Target, a TIGR00725 family protein: MRKVIVSIIGPSQPSKEVAETAYQVGKLVGARGWVLLSGGRTGVAEWASRGAKESGGLTVGVLPEATPESANPYIDIAIPSGMHEARNFIVVNAADAVIAIGTSFGTISEMAMALRIGKFMVGLHIPKPFILPVREVDSPEEAVSIVAEYLEGRKR

Starting antibody Fv, with heavy (H:) and light (L:) chains each numbered sequentially: VH: QVQLQQSGAELVRAGSSVKMSCKASGYTFTKHEINWVKQRPGQGLEWIGYIFPGNGGTSYNEKFKGKTTLTVDRSSSTAYMQLRSLTSEDAAVYFCARRSMKKEKKKIYAMDSWGQGTTLTVSS VL: DIQMTQTTSSLSASLGDRVTISCRASQDVFAFVNWYQQKPDGTVKLLIYYSSNLASGVPSRFSGSGSGTDYSLTISNLEHEDIATYFCQQHFSIDRTFGGGTKLEIK

The two are predicted to dock like this:
């Protein structure tokens, strides 16, 4: 059976509050047995990967570089794409669901990609008002529960 | 077989600094966090922060930012904690503990090995 | 910060008794709770991780349970070596927090 992939997108330099959210989301994703996928670098990707590993989850990073050396220390499987910022489409497209945590130019571009290709996505720490129609939630547990409900409905 | 051997008791004047050590053996030092915990006399345990020896990454309890600095020496498998600007509130036993990232079917993320503690006394 | 409360600070029991030590979190911690034993000589040992899993080398008379905000450690068939202080700890958040401890004494 193919494992569920949940992609985490978010800034490379998060506030402490955004980092805390990423860490807790990561723990809940890993606890559900889902694969946590990210760009494999710093910030939200690193905190979420750490959370997933601490709950026993498998972590994957799709790196911009052609070698795996830039992966944060919490990545189990580092995929060096060599595509630089274009690899962001792989992160989004590989997902069964996307959780966006905070905003940056890079994160907003990934949100737009997810919406354009019809990926199920929820957001945390999304500014209001926000020009993209991102489904906002208020807590890590709400994000993961809504993803779980979506994935269960999809299996039917 | 995992052992964390902490440096001996310290008596240090208020206002000065102290640096205590935690030497690890019996496992791959760079693969597991070292956490530090404070216990004042007759009181419970208080988490100070951690350092991941593999990359030197740290996180600190907000109460200890500016008070503490965590470092490692990978070649000697030793973690260090420096406390600065000592006051009577810093008099306590300080533990180092490994937070396990050990490979089992389900990875265990807990403080599974503790040092014996280092007692700090602060003189006025 | 997530607070962990052990309302019972000390507890007396007889050899062979079954005792339960409680710990309440200020919010749901999703079973990310560990239990530690501190012996009278000050040494600290992990007993239970992730709410209910027995750590390696810990006797099966120790068990943990709980969910949401309420967690407990149970010691069955109490023995002399169980004289210690017991601490819960949450690790759901980046900042770890411990309960205040429950000191167990044998009558």
């Amino acid at each position: 059976m193919r494992k569920v992939i949940v992609s985490i997108i978010g800034p490379s330099q998060p506030s402490k509050e955004v980092a805390e959210t990423a860490y807790q989301v990561g723990k809940l994703v890993g606890a559900r047995g889902w694969v946590l996928l990210s760009g494999g670098r710093t910030g939200v990707a690193e905190w979420a990967s750490r959370g997933a590993k601490e709950s026993g989850g498998l972590t994957v990073g799709v790196l911009p570089e052609a070698t795996p050396e830039s992966a944060n220390p919490y990545i189990d499987i580092a995929i060096p794409s060599g595509m630089h910022e274009a690899r962001n489409f792989i992160v989004v497209n590989a997902a069964d669901a996307v959780i966006a945590i905070g905003t940056s130019f890079g994160t907003i571009s990934e949100m737009a990609m997810a919406l354009r290709i019809g990926k199920f996505m929820v957001g945390l720490h999304i500014p209001k008002p926000f020009i993209l129609p991102v489904r906002e939630v208020d807590s890590p547990e709400e994000a993961v529960s809504i993803v779980a409900e979506y994935l269960e409905g999809r299996k039917r | 077989q995992v052992q964390l051997q902490q440096s001996g008791a310290e008596l240090v004047r208020a206002g000065s600094s102290v640096k205590m050590s935690c030497k690890a053996s019996g496992y791959t030092f760079t693969k597991h966090e070292i956490n530090w915990v404070k216990q004042r006399p007759g009181q419970g345990l208080e988490w100070i922060g951690y350092i991941f020896p593999g990359n030197g990454g740290t996180s600190y309890n907000e109460k200890f930012k500016g008070k503490t600095t965590l470092t490692v020496d990978r070649s000697s498998s030793t973690a260090y904690m420096q406390l600065r600007s000592l006051t009577s509130e810093d008099a306590a036993v300080y533990f180092c503990a490994r937070r396990s990232m050990k490979k089992e079917k389900k990875k265990i993320y807990a403080m599974d090995s503790w040092g014996q503690g280092t007692t700090l006394t602060v003189s006025s | 910060d997530i607070q962990m409360t052990q309302t019972t600070s000390s507890l007396s029991a007889s050899l062979g008794d079954r005792v339960t030590i409680s710990c309440r979190a200020s919010q749901d911690v999703f079973a990310f709770v560990n239990w530690y034993q501190q012996k009278p000589d000050g040494t600290v040992k992990l007993l239970i991780y992730y709410s209910s899993n027995l750590a390696s080398g810990v006797p099966s008379r120790f068990s943990g349970s709980g969910s949401g905000t309420d967690y407990s450690l149970t010691i069955s068939n109490l023995e002399h070596e169980d004289i210690a202080t017991y601490f819960c700890q949450q690790h759901f958040s980046i900042d770890r927090t411990f309960g205040g401890g429950t000191k167990l004494e044998i009558k």

All structures and outcomes here are computed predictions, and none has been confirmed by experiment.

What does H:p.Tyr109Gly do? This CDR-H3 tyrosine lies against the target's helical Lys53 and Glu54 and hydrogen-bonds to the Lys53 backbone.

Prediction: The modelled interaction gets stronger, and this mutant becomes the baseline. Glycine only grazes Glu54, but H:Met101 now meets Lys53, H:Arg99 rests against Glu54, and H:Glu33 hydrogen-bonds to target Tyr74. Removing the ring probably lets its neighbours settle closer.

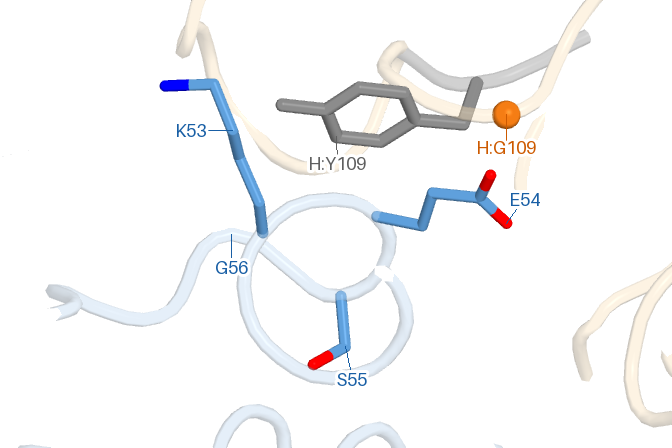
H:p.Tyr109Gly beside target Lys53 and Glu54, with the old side chain gray, the new one orange and target residues blue. In every panel, a dashed line is a polar contact in that particular model; the description keeps to bonds found in a majority of the models.

How does H:p.Lys106Tyr + H:p.Gly109Leu fare? Both CDR-H3 residues brush target Glu54, and the lysine also skims Ser55.

Prediction: The modelled interaction weakens, so the baseline stays. H:Tyr106 contacts target Gly56 and H:Leu109 contacts Glu54, while H:Arg99 comes near the like-charged target Lys27 again. Renewed bulk at H:109 may be the cost, though the swaps are not separated.

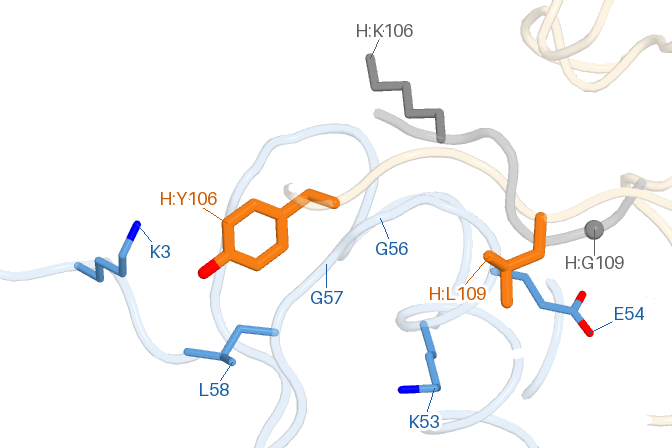
H:p.Lys106Tyr + H:p.Gly109Leu near target Glu54 and Gly56, with the old binder overlaid on the new pose.

What follows from H:p.Ile108Thr + L:p.Phe32Ile? The CDR-H3 isoleucine sits against target Lys53 and Glu54, and the CDR-L1 phenylalanine against Lys27 and Ser55.

Prediction: The modelled interaction gets much weaker, with no reliable placement of the antibody. Both swaps shrink nonpolar surfaces that cover target helices, and either could be responsible.

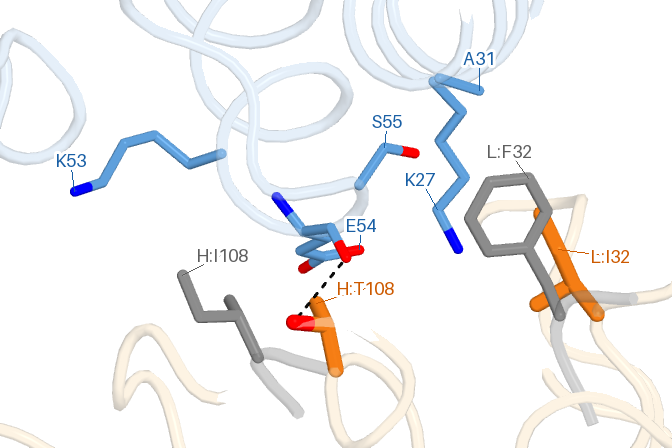
H:p.Ile108Thr + L:p.Phe32Ile with target Lys27, Lys53, Glu54 and Ser55.

What about H:p.Ile108Tyr + H:p.Gly109Arg + L:p.Phe32Ser + L:p.Phe92Tyr? The first three sites touch the target's Lys53–Ser55 stretch, L:Phe32 also meets Lys27, and L:Phe92 in CDR-L3 covers Gln24 and Leu28.

Prediction: A far weaker modelled interaction results, and the arrangement is uncertain. Crowding at H:109 and the lost ring at L:32 are plausible causes, but no swap is isolated.

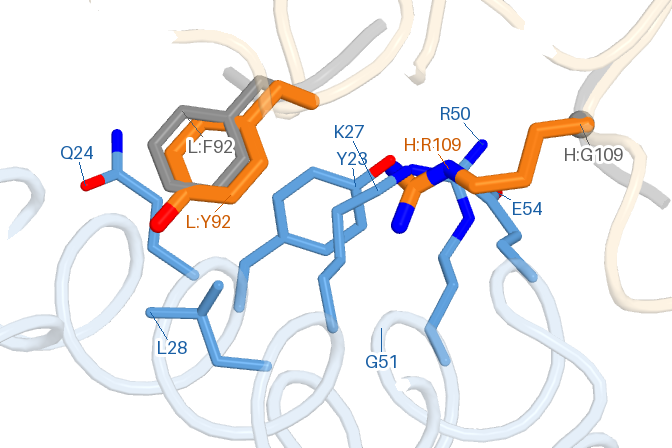
L:p.Phe92Tyr and H:p.Gly109Arg overlaid on the earlier pose, near target Gln24, Leu28 and Glu54.

What happens with L:p.Ile94Lys? This CDR-L3 isoleucine nestles among target Ala19, Glu20, Tyr23 and Trp47, and its backbone hydrogen-bonds to Glu20.

Prediction: The modelled interaction becomes much weaker, leaving no dependable pose. Despite the nearby glutamate, this largely nonpolar patch probably suits a branched hydrocarbon better than a charge that is costly to bury.

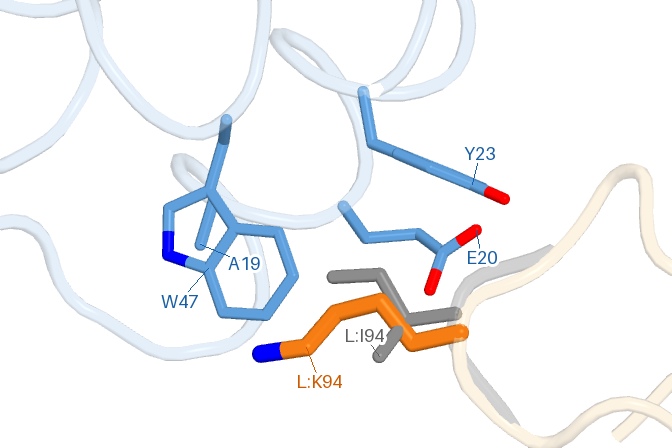
L:p.Ile94Lys overlaid on the earlier pose, among target Ala19, Glu20, Tyr23 and Trp47.

How does H:p.Asn55Met + L:p.Phe92Asn compare with the baseline? The CDR-H2 asparagine grazes Pro73 in a target loop, while the phenylalanine lies over Gln24 and Leu28.

Prediction: The modelled interaction is far weaker, and the complex cannot be placed with confidence. A small amide would cover Leu28 poorly, making the light-chain swap the likelier cause, although the methionine may contribute.

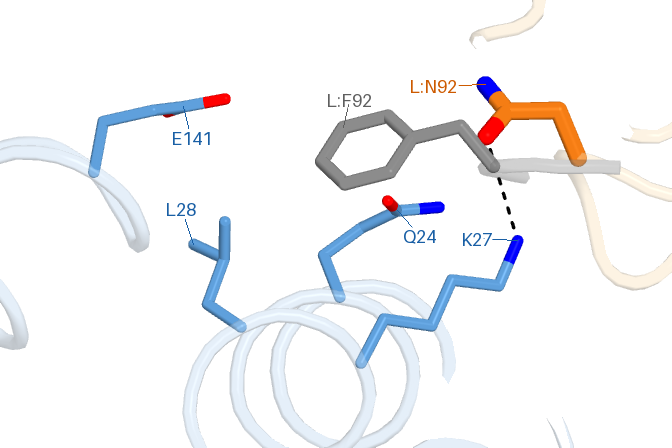
L:p.Phe92Asn near target Gln24, Lys27, Leu28 and Glu141.

What is the effect of H:p.Met101Leu + H:p.Lys103Arg? In CDR-H3, the methionine contacts target Lys53 and Tyr74, and the lysine skims Gly56, Gly57, Leu58 and Asp76.

Prediction: The modelled interaction strengthens, and both swaps enter the baseline. H:Leu101 keeps the Tyr74 contact and forms a backbone hydrogen bond with Lys53, while H:Arg103 settles against Leu58. A snugger loop may explain the gain, which cannot be assigned to either swap.

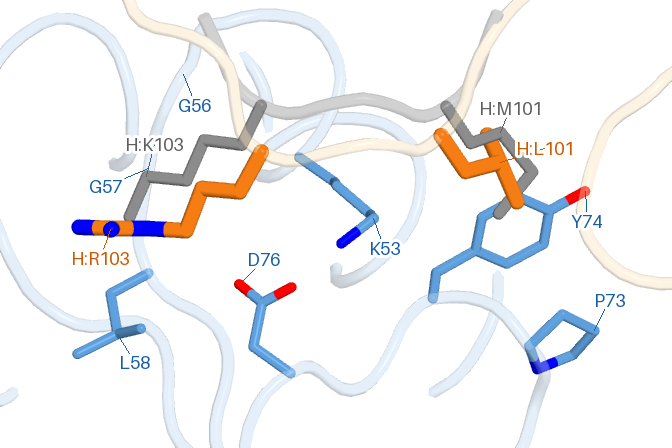
H:p.Met101Leu + H:p.Lys103Arg with target Lys53, Leu58 and Tyr74.

Where does L:p.Ser93Ile + L:p.Asp95Glu lead? In CDR-L3, the serine lightly touches target Glu20, Tyr23 and Gln24, and the aspartate forms a salt bridge with Lys16.

Prediction: The modelled interaction gets weaker, and neither swap is kept. L:Ile93 leans on Glu20, but L:Glu95 finds no lasting partner and L:Ile94 loses Ala19. Larger neighbours may disturb the seating of L:Ile94, and keeping the negative charge does not preserve the bridge.

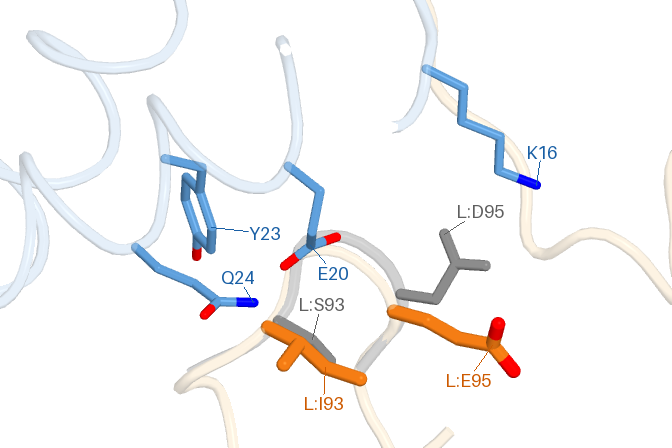
L:p.Ser93Ile + L:p.Asp95Glu near target Lys16 and Glu20.

What comes of H:p.Glu33Asp + H:p.Phe52Ile + H:p.Arg99Glu + L:p.His91Ser? H:Glu33 in CDR-H1 pairs with target Arg50 and hydrogen-bonds to Tyr74, H:Phe52 in CDR-H2 covers Pro73, and H:Arg99 in CDR-H3 pairs with Glu54. L:His91 in CDR-L3 makes backbone hydrogen bonds with Tyr23 and Lys27, and its side chain also bonds to Lys27.

Prediction: The modelled interaction weakens greatly. H:Asp33 and H:Glu99 both pair with Arg50, and L:Ser91 keeps the backbone bonds. However, the Tyr74 bond and Pro73 packing disappear, and H:Glu99 sits near the like-charged Glu54. These changes plausibly outweigh the added salt bridge.

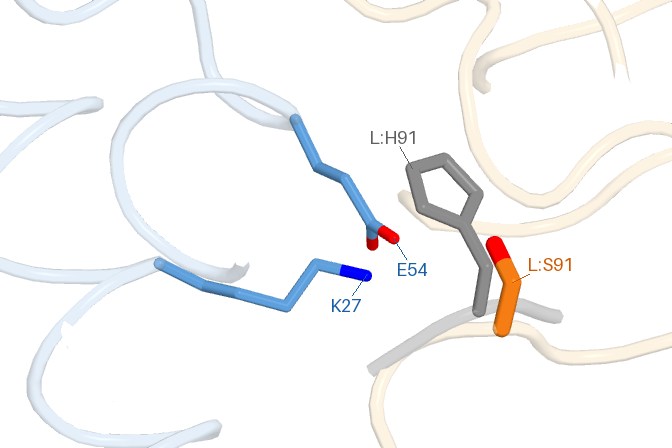
L:p.His91Ser with target Lys27 and Glu54.

How does H:p.Gly54Leu + H:p.Arg99Leu + H:p.Gly109Ala + L:p.His91Ser turn out? H:Gly54 in CDR-H2 has no consistent contact, H:Arg99 pairs with target Glu54 but lies near Arg50, H:Gly109 brushes Glu54, and L:His91 bonds to Tyr23 and Lys27.

Prediction: The modelled interaction gets stronger, giving a new baseline with all four swaps. H:Leu54 reaches target Pro73, as does H:Asn55, and H:Phe52 adds Tyr74. H:Leu99 and H:Ala109 rest against Glu54, the alanine also making a backbone-to-backbone hydrogen bond, while L:Ser91 retains its backbone bonds. Broader packing and less repulsion from Arg50 may together repay the lost salt bridge. The serine appears in both this mutant and the last, so its own effect is unresolved.

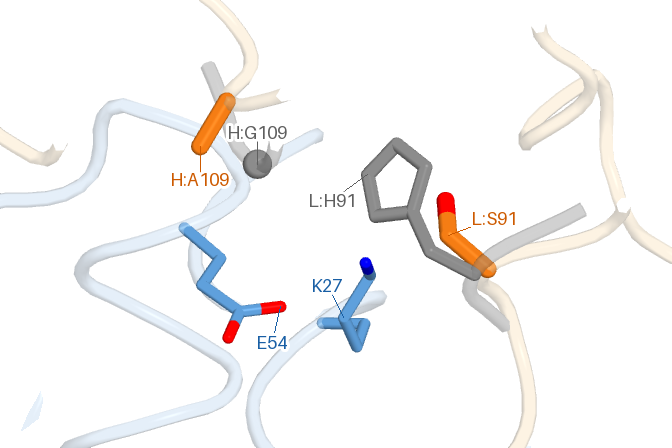
L:p.His91Ser and H:p.Gly109Ala with target Lys27 and Glu54.

What does L:p.Arg96Lys change? This CDR-L3 arginine hydrogen-bonds to target Tyr23 and forms a salt bridge with Glu54, close to the positive Lys27 and Arg50.

Prediction: The modelled interaction stays about the same, and the baseline stands. Lysine keeps the Tyr23 bond and the like-charged neighbours but loses the bridge, which suggests that the bridge adds little.

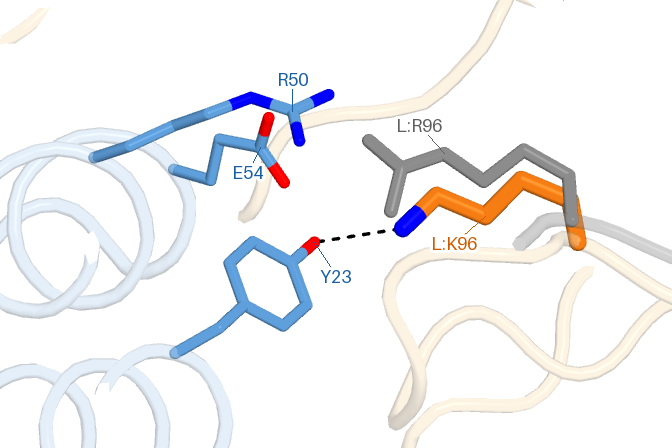
L:p.Arg96Lys with target Tyr23, Arg50 and Glu54.

And L:p.Arg96Ser, which replaces the same arginine between target Tyr23, Arg50 and Glu54?

Prediction: Again the modelled interaction is essentially unchanged, and arginine stays. Serine makes no lasting contact, while H:Tyr50 gains a hydrogen bond to Arg50. The arginine's attractions and repulsions may roughly cancel.

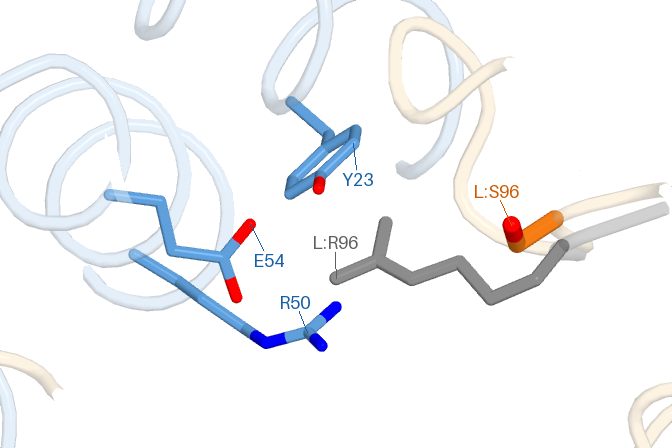
L:p.Arg96Ser with target Tyr23, Arg50 and Glu54.

What does H:p.Ala109Lys bring? The alanine sits against target Glu54, and their backbones are hydrogen-bonded.

Prediction: The modelled interaction turns much weaker, with no trustworthy pose. Lysine could in principle pair with Glu54, but the site probably lacks room. Tyrosine, leucine and arginine here also belong to designs that trail those with glycine or alanine.

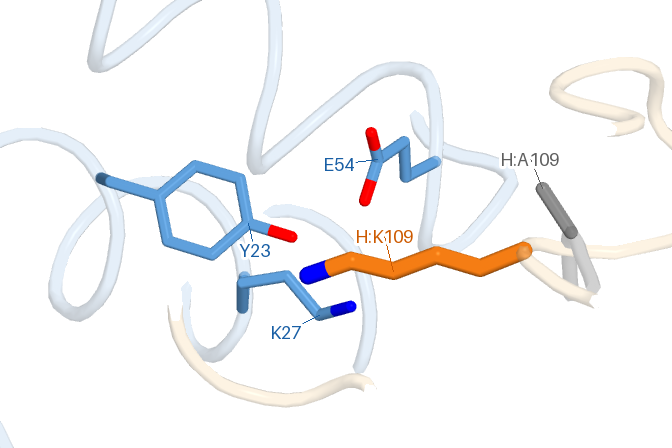
H:p.Ala109Lys overlaid on the earlier pose, near target Tyr23, Lys27 and Glu54.

What results from L:p.Phe32Ser + L:p.Ser91Tyr + L:p.Asp95Gln + L:p.Arg96Trp? L:Phe32 covers target Lys27 and Ser55, L:Ser91 makes backbone bonds with Tyr23 and Lys27, L:Asp95 now only grazes Lys16, and L:Arg96 engages Tyr23 and Glu54.

Prediction: The modelled interaction is far weaker, and no convincing complex emerges. The new rings may crowd the interface as the one at L:32 is lost. Every mutant lacking L:Phe32 fares poorly, though always with other swaps present.

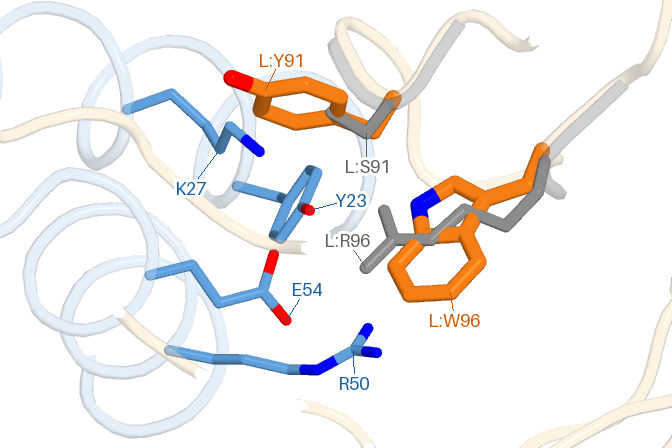
L:p.Ser91Tyr and L:p.Arg96Trp overlaid on the earlier pose, near target Tyr23, Lys27, Arg50 and Glu54.

The best design overall is therefore the standing baseline, H:p.Gly54Leu + H:p.Arg99Leu + H:p.Met101Leu + H:p.Lys103Arg + H:p.Tyr109Ala + L:p.His91Ser relative to the start. Its modelled interaction is much stronger than the starting one, and its interface is confidently predicted.

Final sequence: VH: QVQLQQSGAELVRAGSSVKMSCKASGYTFTKHEINWVKQRPGQGLEWIGYIFPLNGGTSYNEKFKGKTTLTVDRSSSTAYMQLRSLTSEDAAVYFCARLSLKREKKKIAAMDSWGQGTTLTVSS VL: DIQMTQTTSSLSASLGDRVTISCRASQDVFAFVNWYQQKPDGTVKLLIYYSSNLASGVPSRFSGSGSGTDYSLTISNLEHEDIATYFCQQSFSIDRTFGGGTKLEIK

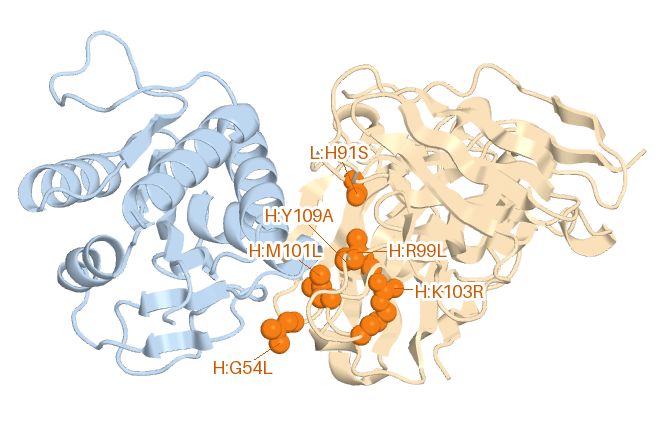
The whole final complex, with the target pale blue, the binder pale orange and side chains that differ from the start as orange spheres.

For this target, the predictions favor close nonpolar packing over helices rich in charged residues. Single swaps give the clearest guidance: a small residue at H:109 beside target Glu54, and a hydrophobic side chain such as isoleucine at L:94 against Tyr23 and Trp47.

Combined swaps, less conclusively, favor phenylalanines at L:32 over target Lys27 and Ser55 and at L:92 over Gln24 and Leu28. They also favor aliphatic residues at H:99, H:101 and H:108 along Lys53–Ser55, H:Phe52 and H:Leu54 at the Pro73–Tyr74 loop, and H:Glu33 reaching Arg50 and Tyr74. L:96 tolerates lysine or serine. The changes to avoid are bulk at H:109, lysine at L:94, stripping the light chain's contacting rings, and adding a charge merely because an opposite one lies nearby.